Student: The starting design is a 68-residue helical minibinder: DAEEELQRLIQKALEHYYNGDLEEFARYYEATKRFFEENPELLSPDYREFVEEFLGRAARYLKEKLSQ

Its target is the ribonuclease P protein component from the Terrabacteria group: MLPAQVRPLSSAAAFRLAYREGRRLTGDVAVLYARPNGLPVTRFGISVRRSAGGAVRRNRVRRRVREAIRLEQDRVAGGFDVVLVPRLPAADARFTALREAVRDLLMQAGVVRGAGEGF

Co-folded model of the target and the binder:
């Protein structure tokens, strides 16, 4: 079993397509958009809204979500463009709770292998 | 070119999965499986493994849904 290559989602157009055409899943600490890309890679973007706080707080939230994704990456299947949009509680959540919430959203989207109902 | 067609088929299958269109998901799954079985030598190793994983996951999902 080979893990999928995980790459950054790097273009504004790709973010817009995920928002417009992707499946939207809402969790307590983040919203996830997932759009099939049919490729052996999954690409992740993180969009932290200005309402989440000042620049220092937003950068901290971004780093915490990126680390949560990194810790799940061996379970990530290919085939998706994914955008995570942290909600206000993400800044104050314990890291283990944040990581579990990210994993749950990824499982609901079919992006991670093996656990739960669905694809 | 074979990878482009498989990309299209897999992308469409997953779009139908997201829309809850089980019949269309199954149709694109079968089309993907058939094309892959007819053209396996035309794929890079990484793409072949991706397609094999997709087909395995899709088959398990369909078995569960169609048996309930």
């Amino acid at each position: 079993m080979l893990p999928a290559q995980v790459r950054p989602l790097s273009s504004a157009a790709a973010f817009r397509l995920a928002y417009r055409e992707g499946r939207r899943l809402t969790g307590d600490v983040a919203v996830l958009y997932a759009r099939p890309n049919g490729l052996p890679v999954t690409r992740f973007g993180i969009s932290v809204r200005r309402s989440a706080g000042g620049a220092v707080r937003r950068n901290r939230v971004r780093r915490r979500v990126r680390e949560a994704i990194r810790l799940e990456q061996d379970r990530v299947a290919g085939g998706f463009d994914v955008v995570l949009v942290p909600r206000l509680p993400a800044a104050d959540a314990r890291f283990t709770a944040l990581r579990e919430a990210v994993r749950d959203l990824l499982m609901q989207a079919g992006v991670v292998r093996g656990a739960g109902e669905g694809f | 070119d074979a990878e482009e067609e498989l990309q299209r088929l897999i992308q469409k299958a997953l779009e139908h999965y997201y829309n809850g269109d089980l019949e269309e998901f199954a149709r694109y799954y079968e089309a993907t499986k058939r094309f892959f079985e007819e053209n396996p030598e035309l794929l890079s190793p990484d793409y072949r493994e991706f397609v094999e994983e997709f087909l395995g996951r899709a088959a398990r999902y369909l078995k569960e849904k169609l048996s309930q």

How do they fit together?

Tutor: The binder's first and third helices meet the target's loop from N37 to P40, while several binder side chains, mostly aromatic, surround the target's last residue, F119. All structures and binding effects here are computed rather than measured, and may be mistaken.

Student: Binder D46, in the third helix, only grazes target P40. What does the replacement D46Y do?

Tutor: It is predicted to be helpful and is kept. The tyrosine lies against target L2 and Q5, probably reaching surface that the short aspartate misses.

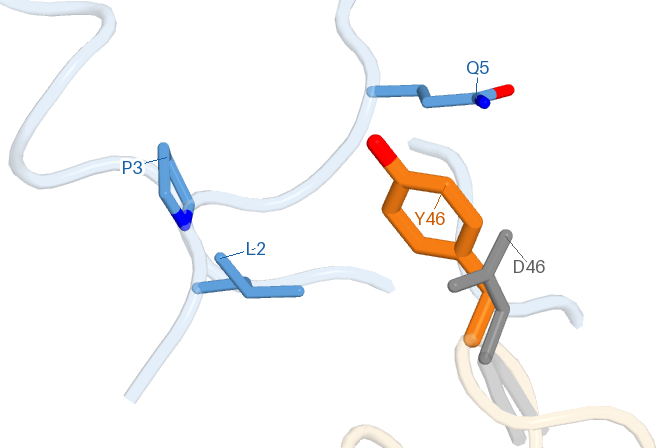
D46Y near target L2, P3 and Q5, with the old side chain gray, the new one orange and target residues blue. The close-ups each come from a single predicted structure, whose polar contacts are dashed; the text goes by what most predictions agree on, which may be fewer bonds.

Student: In the first helix, Y17 rests against target F119 and hydrogen-bonds to its backbone. What about Y17F?

Tutor: This variant is a far poorer predicted binder. The ring still touches F119, but the bond goes with the hydroxyl. Binder Y18 also shifts toward the target's tail, losing target A34 and its bond to A109. That wider rearrangement may explain the damage.

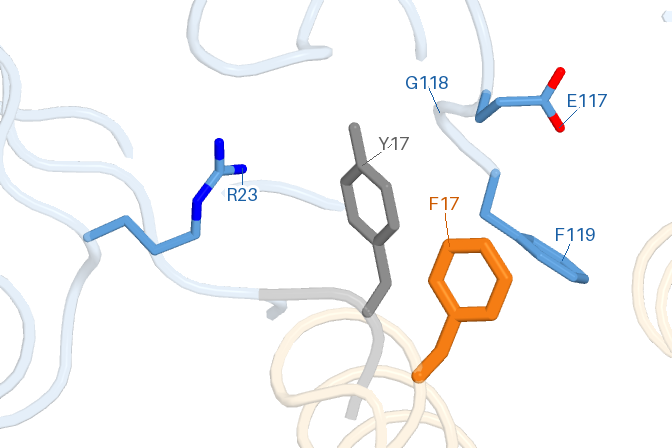
Y17F beside target R23, G118 and F119.

Student: Binder L14 touches target P36, F80 and F119, while E64 brushes target E117. How do L14F and E64R fare?

Tutor: Together they are predicted to be harmful. Phenylalanine keeps leucine's partners, and arginine bonds to the backbone of target E117 and G118. The contacts offer no clear explanation, though the ring may be too bulky.

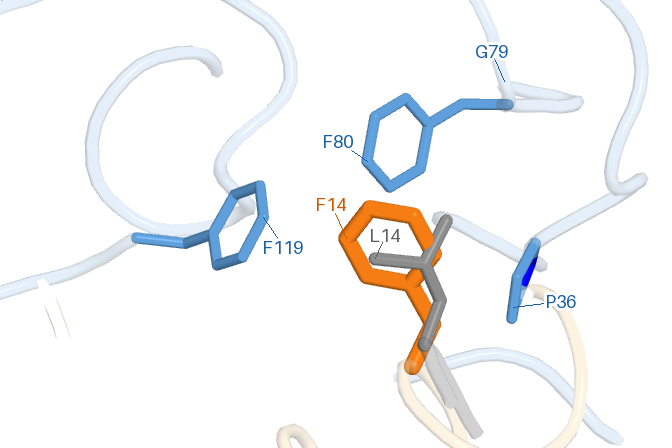
L14F among target P36, F80 and F119.

Student: Binder Q11 touches target P36 and N37, bonding to the former's backbone. Binder E53 touches target M1 and forms a salt bridge with R113. What about Q11I with E53D?

Tutor: That gives a better predicted binder, so both join Y46. Isoleucine gives up the hydrogen bond but adds target G38, and aspartate keeps the salt bridge. Nonpolar packing may suit this loop, although either replacement could be responsible.

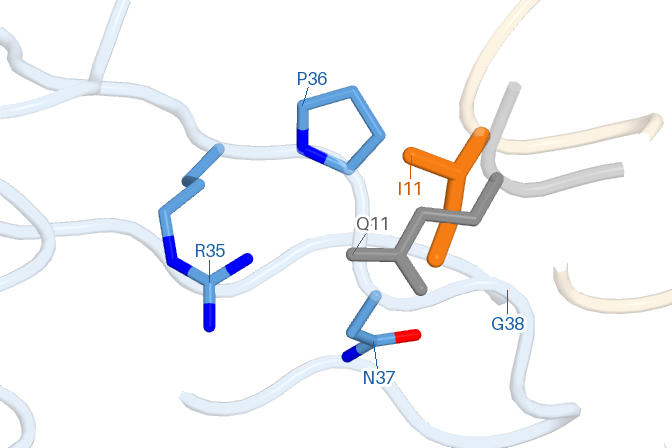
Q11I against target P36, N37 and G38.

Student: Binder Q7 bonds to the backbone of target N37 and touches G38. Binder Y46 now touches target Q5 and P40, bonding to Q5's backbone. And Q7R with Y46E?

Tutor: The pair is predicted to be helpful, making this the best design so far. Arginine keeps the N37 bond and also reaches target L39; glutamate hydrogen-bonds to Q5 and stays against P40. Longer reach at 7 or a good acceptor at 46 could account for it.

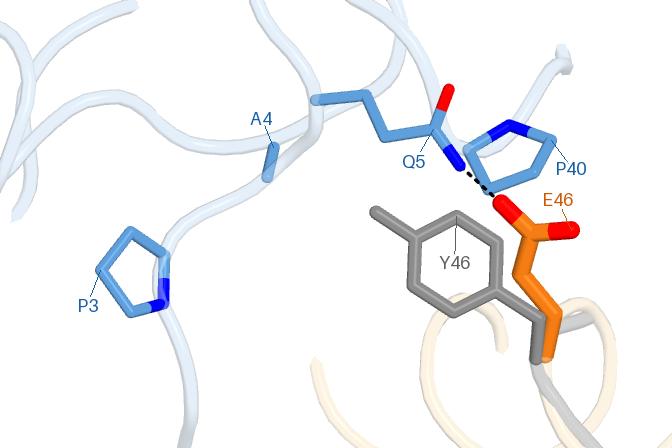
Y46E near target Q5 and P40.

Student: On that design, binder Y17 still bonds to target F119, which binder A58 scarcely reaches. What happens with Y17F and A58G?

Tutor: They are predicted to be harmless, but bring no gain and are not kept. Binder F17 touches target G118 and F119, and glycine remains marginal. Binder Y18 holds its contacts this time, perhaps explaining the tolerance.

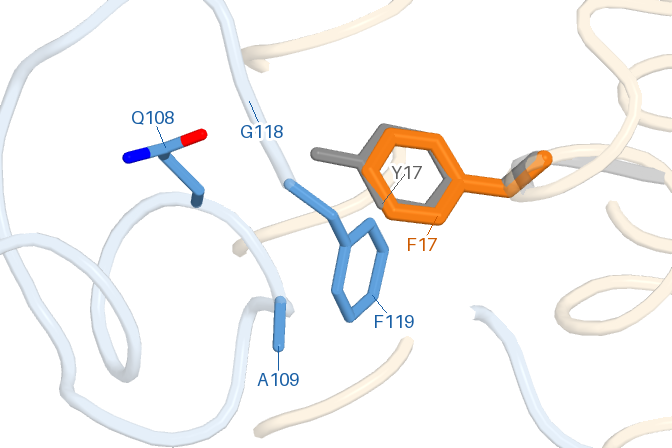
Y17F beside target A109, G118 and F119.

Student: Binder A58 skims target F119, and binder E64 skims target G116 and E117. Suppose we make A58L and E64L?

Tutor: The variant is a much poorer predicted binder. Binder L64 has no lasting contact. L58 presses on target F119, while binder F25 loses that contact and Y18 stops packing against target A109. The larger residue at 58 may crowd an already filled pocket.

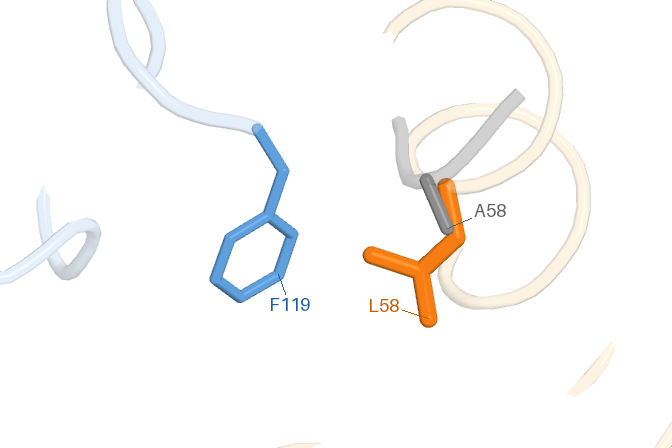
A58L next to target F119.

Student: Binder Y18 lies across target R23, A34, P36, F80 and A109, bonding to A109's backbone. Binder R57 bonds to the backbone of target G110 and F119. What about Y18I with R57V?

Tutor: They are predicted to be very harmful, and the binder can no longer be placed reliably. Neither new side chain can hydrogen-bond and both are shorter, so two anchors are probably lost, with their separate costs unknown.

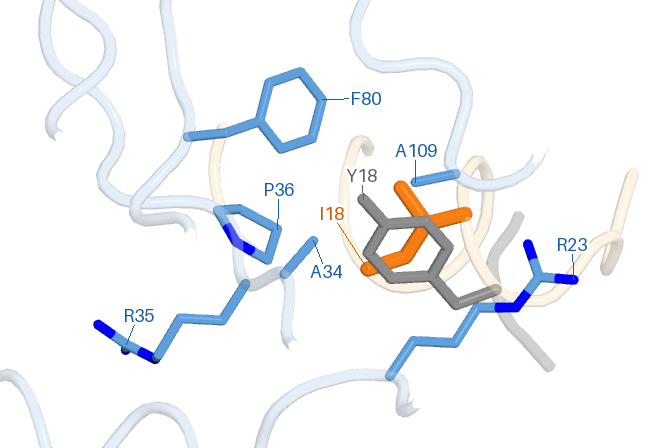
Y18I among target R23, A34, P36, F80 and A109.

Student: Binder E52 just reaches target M1, as A58 does target F119. How about E52D with A58I?

Tutor: This is a poorer predicted binder than the best design so far. Aspartate finds no steady partner. Isoleucine touches target F119, but binder F25 and F54 lose it, and Y17 loses its bond. Crowding at 58 again seems likely.

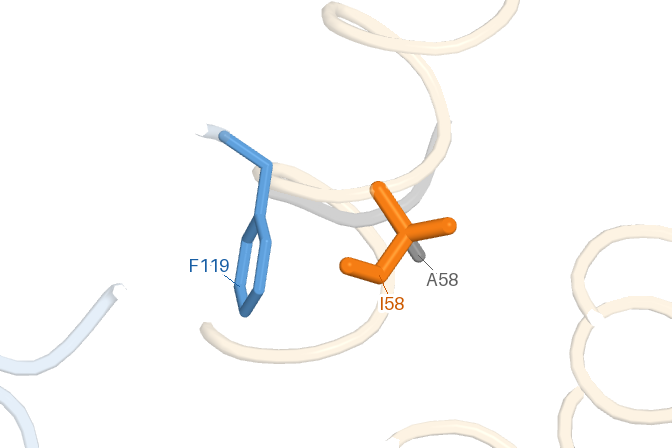
A58I next to target F119.

Student: Binder R7 runs along target N37 to L39, and binder D53 touches target M1 and pairs with R113. What do R7L and D53Y do?

Tutor: The combination is predicted to be strongly harmful, leaving no trustworthy arrangement to inspect. Leucine cannot supply arginine's hydrogen bond, nor tyrosine the salt bridge, so either loss could matter.

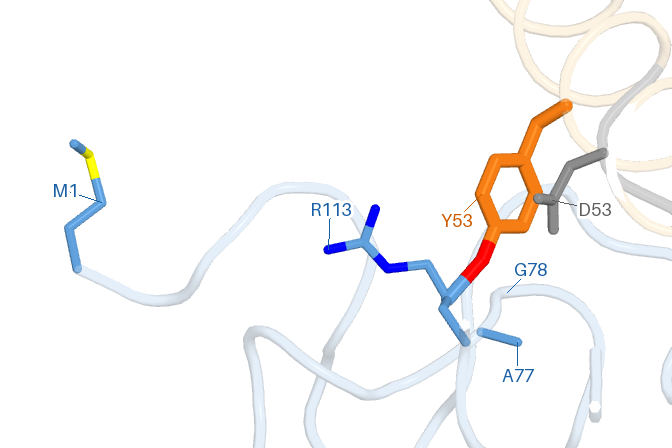
D53Y near target M1, G78 and R113.

Student: Binder F50 covers target G38, L39, P40, G78 and G79, sharing the first two with binder R7. And R7L with F50L?

Tutor: That makes a far poorer predicted binder, with its placement uncertain. Glycines expose backbone that a flat ring probably covers better than leucine does, but R7L may share the blame.

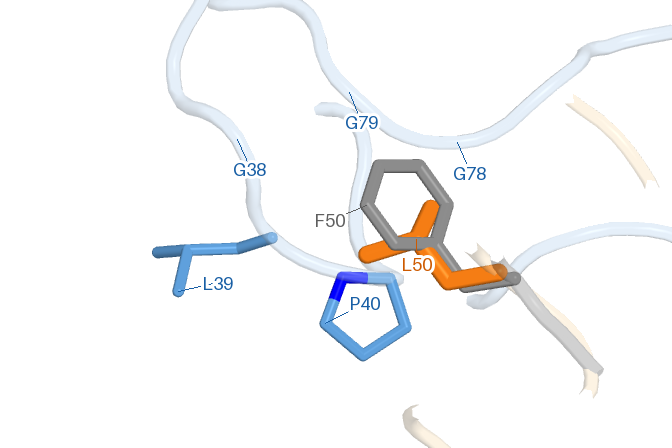
F50L, overlaid on the earlier design's pose, near target G38, P40, G78 and G79.

Student: Binder L14 sits against target P36, F80 and F119; binder Y47 touches target P40 and bonds to G38's backbone. What about L14F with Y47I?

Tutor: These are predicted to be very harmful. Phenylalanine keeps the same neighbors and isoleucine retains P40, but the G38 bond disappears and binder Y18 leaves target A34. A looser hold on the loop may compound extra bulk at 14.

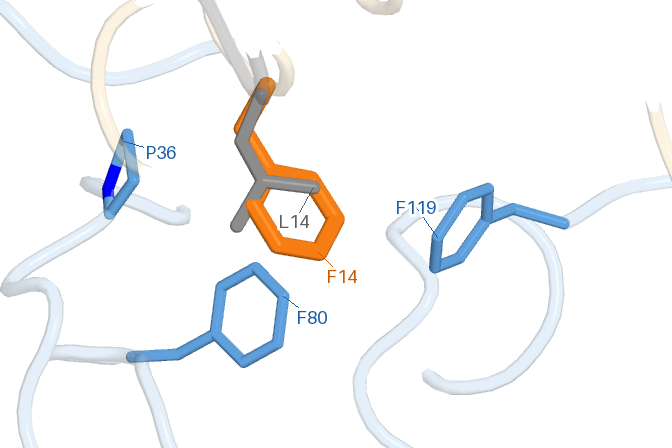
L14F against target P36, F80 and F119.

Student: Binder Y18 spans the patch around target F80 and A109, and binder F54 leans on target F119. What follows from Y18I and F54G?

Tutor: A much poorer predicted binder, with no dependable model of the complex. Two contacting rings are removed, and glycine may also destabilize the third helix.

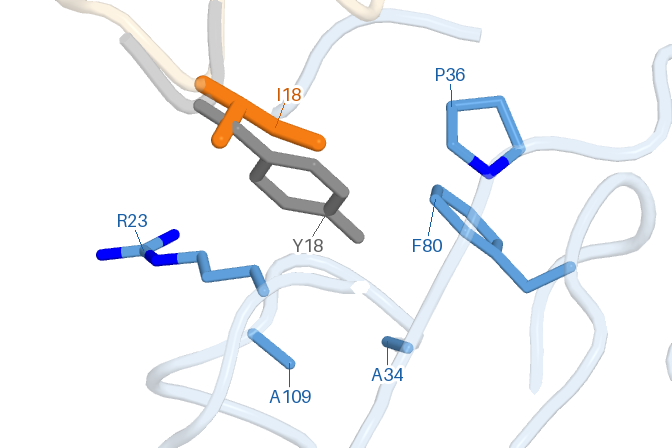
Y18I near target R23, P36, F80 and A109.

Student: What about Y17F alone on the best design so far, where the tyrosine bonds to target F119's backbone?

Tutor: Here it is predicted to be harmless, though Y17 stays. The ring still meets F119 and binder Y18 keeps its partners. The hydroxyl's value apparently depends on the rest of the design.

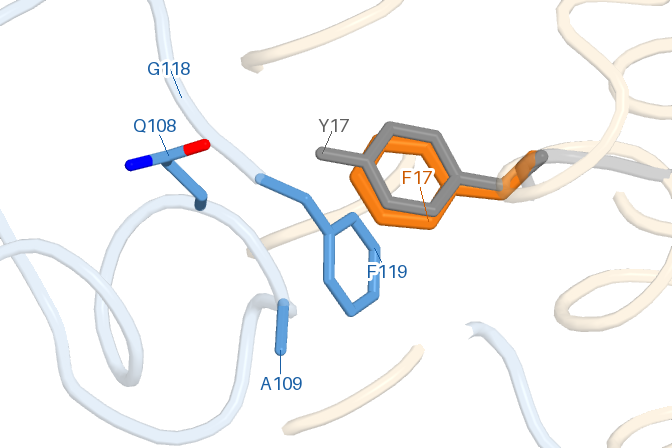
Y17F near target Q108, A109, G118 and F119.

Student: Binder F50 bridges the target loops containing G38 and G78, while E64 grazes target G116 and E117. How do F50R and E64G fare?

Tutor: They are predicted to be highly harmful, and no reliable docking emerges. A flexible, charged arginine probably substitutes badly for a ring on that uncharged surface, although glycine could also weaken the helix.

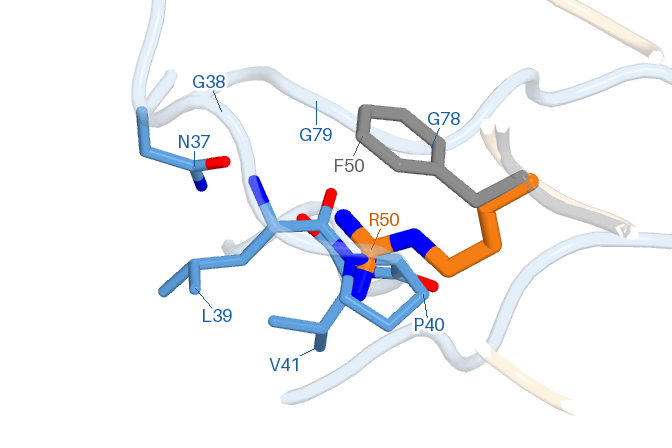
F50R, overlaid on the earlier design's pose, near target G38, L39, P40 and G79.

Student: Binder I11 touches target P36, N37 and G38, and binder L14 touches target P36, F80 and F119. What about I11L with L14V?

Tutor: The result is a far poorer predicted binder. Position 11 keeps its partners, but valine misses target F80. Binder Y17 loses its bond, and Y18 switches its own from target A109 to F119. Shortening residue 14 may unsettle both tyrosines, though I11L could contribute.

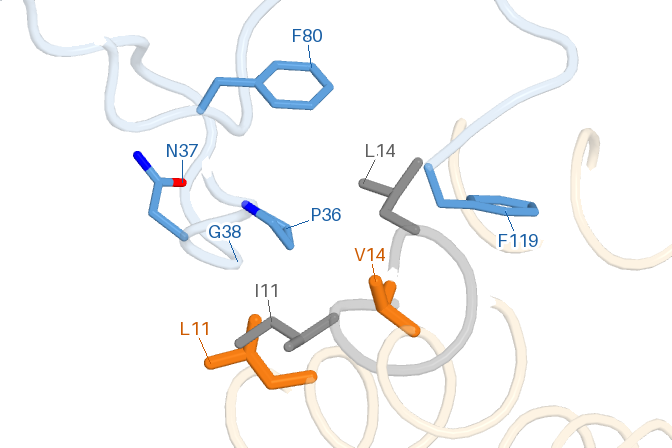
I11L and L14V near target P36, N37, G38, F80 and F119.

Student: Which design is best overall?

Tutor: The one carrying Q7R, Q11I, D46E and E53D, a far better predicted binder than the start, with a confidently modelled interface: DAEEELRRLIIKALEHYYNGDLEEFARYYEATKRFFEENPELLSPEYREFVEDFLGRAARYLKEKLSQ

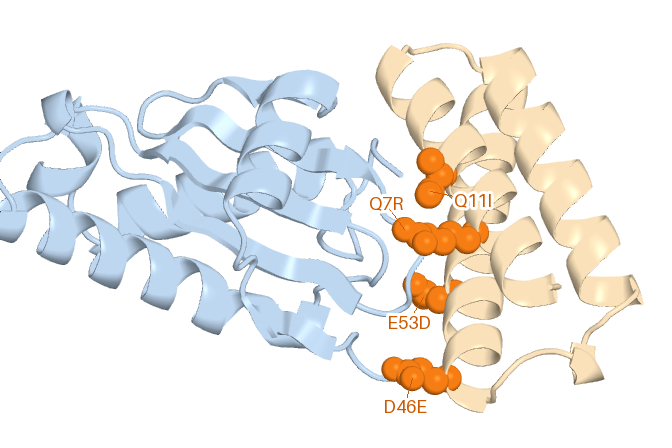
The final complex, with the target pale blue, the binder pale orange and side chains that differ from the start as orange spheres.

Student: So what does this target want from a binder?

Tutor: Along target P36 to P40, the predictions favor a long hydrogen-bond donor at binder position 7, isoleucine at 11, tyrosine at 47 and a flat ring at 50. They favor acidic residues at 46 and 53, facing target Q5 and R113, with a medium-sized leucine at 14 and a tyrosine at 18 bonded to target A109.

Around target F119, they favor binder rings at 17, 25, 54 and 61, arginine at 57 to hold the target's backbone, and a small residue at 58. Most evidence comes from paired replacements, and 25 and 61 rest on contacts alone. Within those limits, the predictions argue against enlarging 58, resizing 14, removing the rings at 18 and 50, or stripping away the polar anchors at 7, 47, 53 and 57.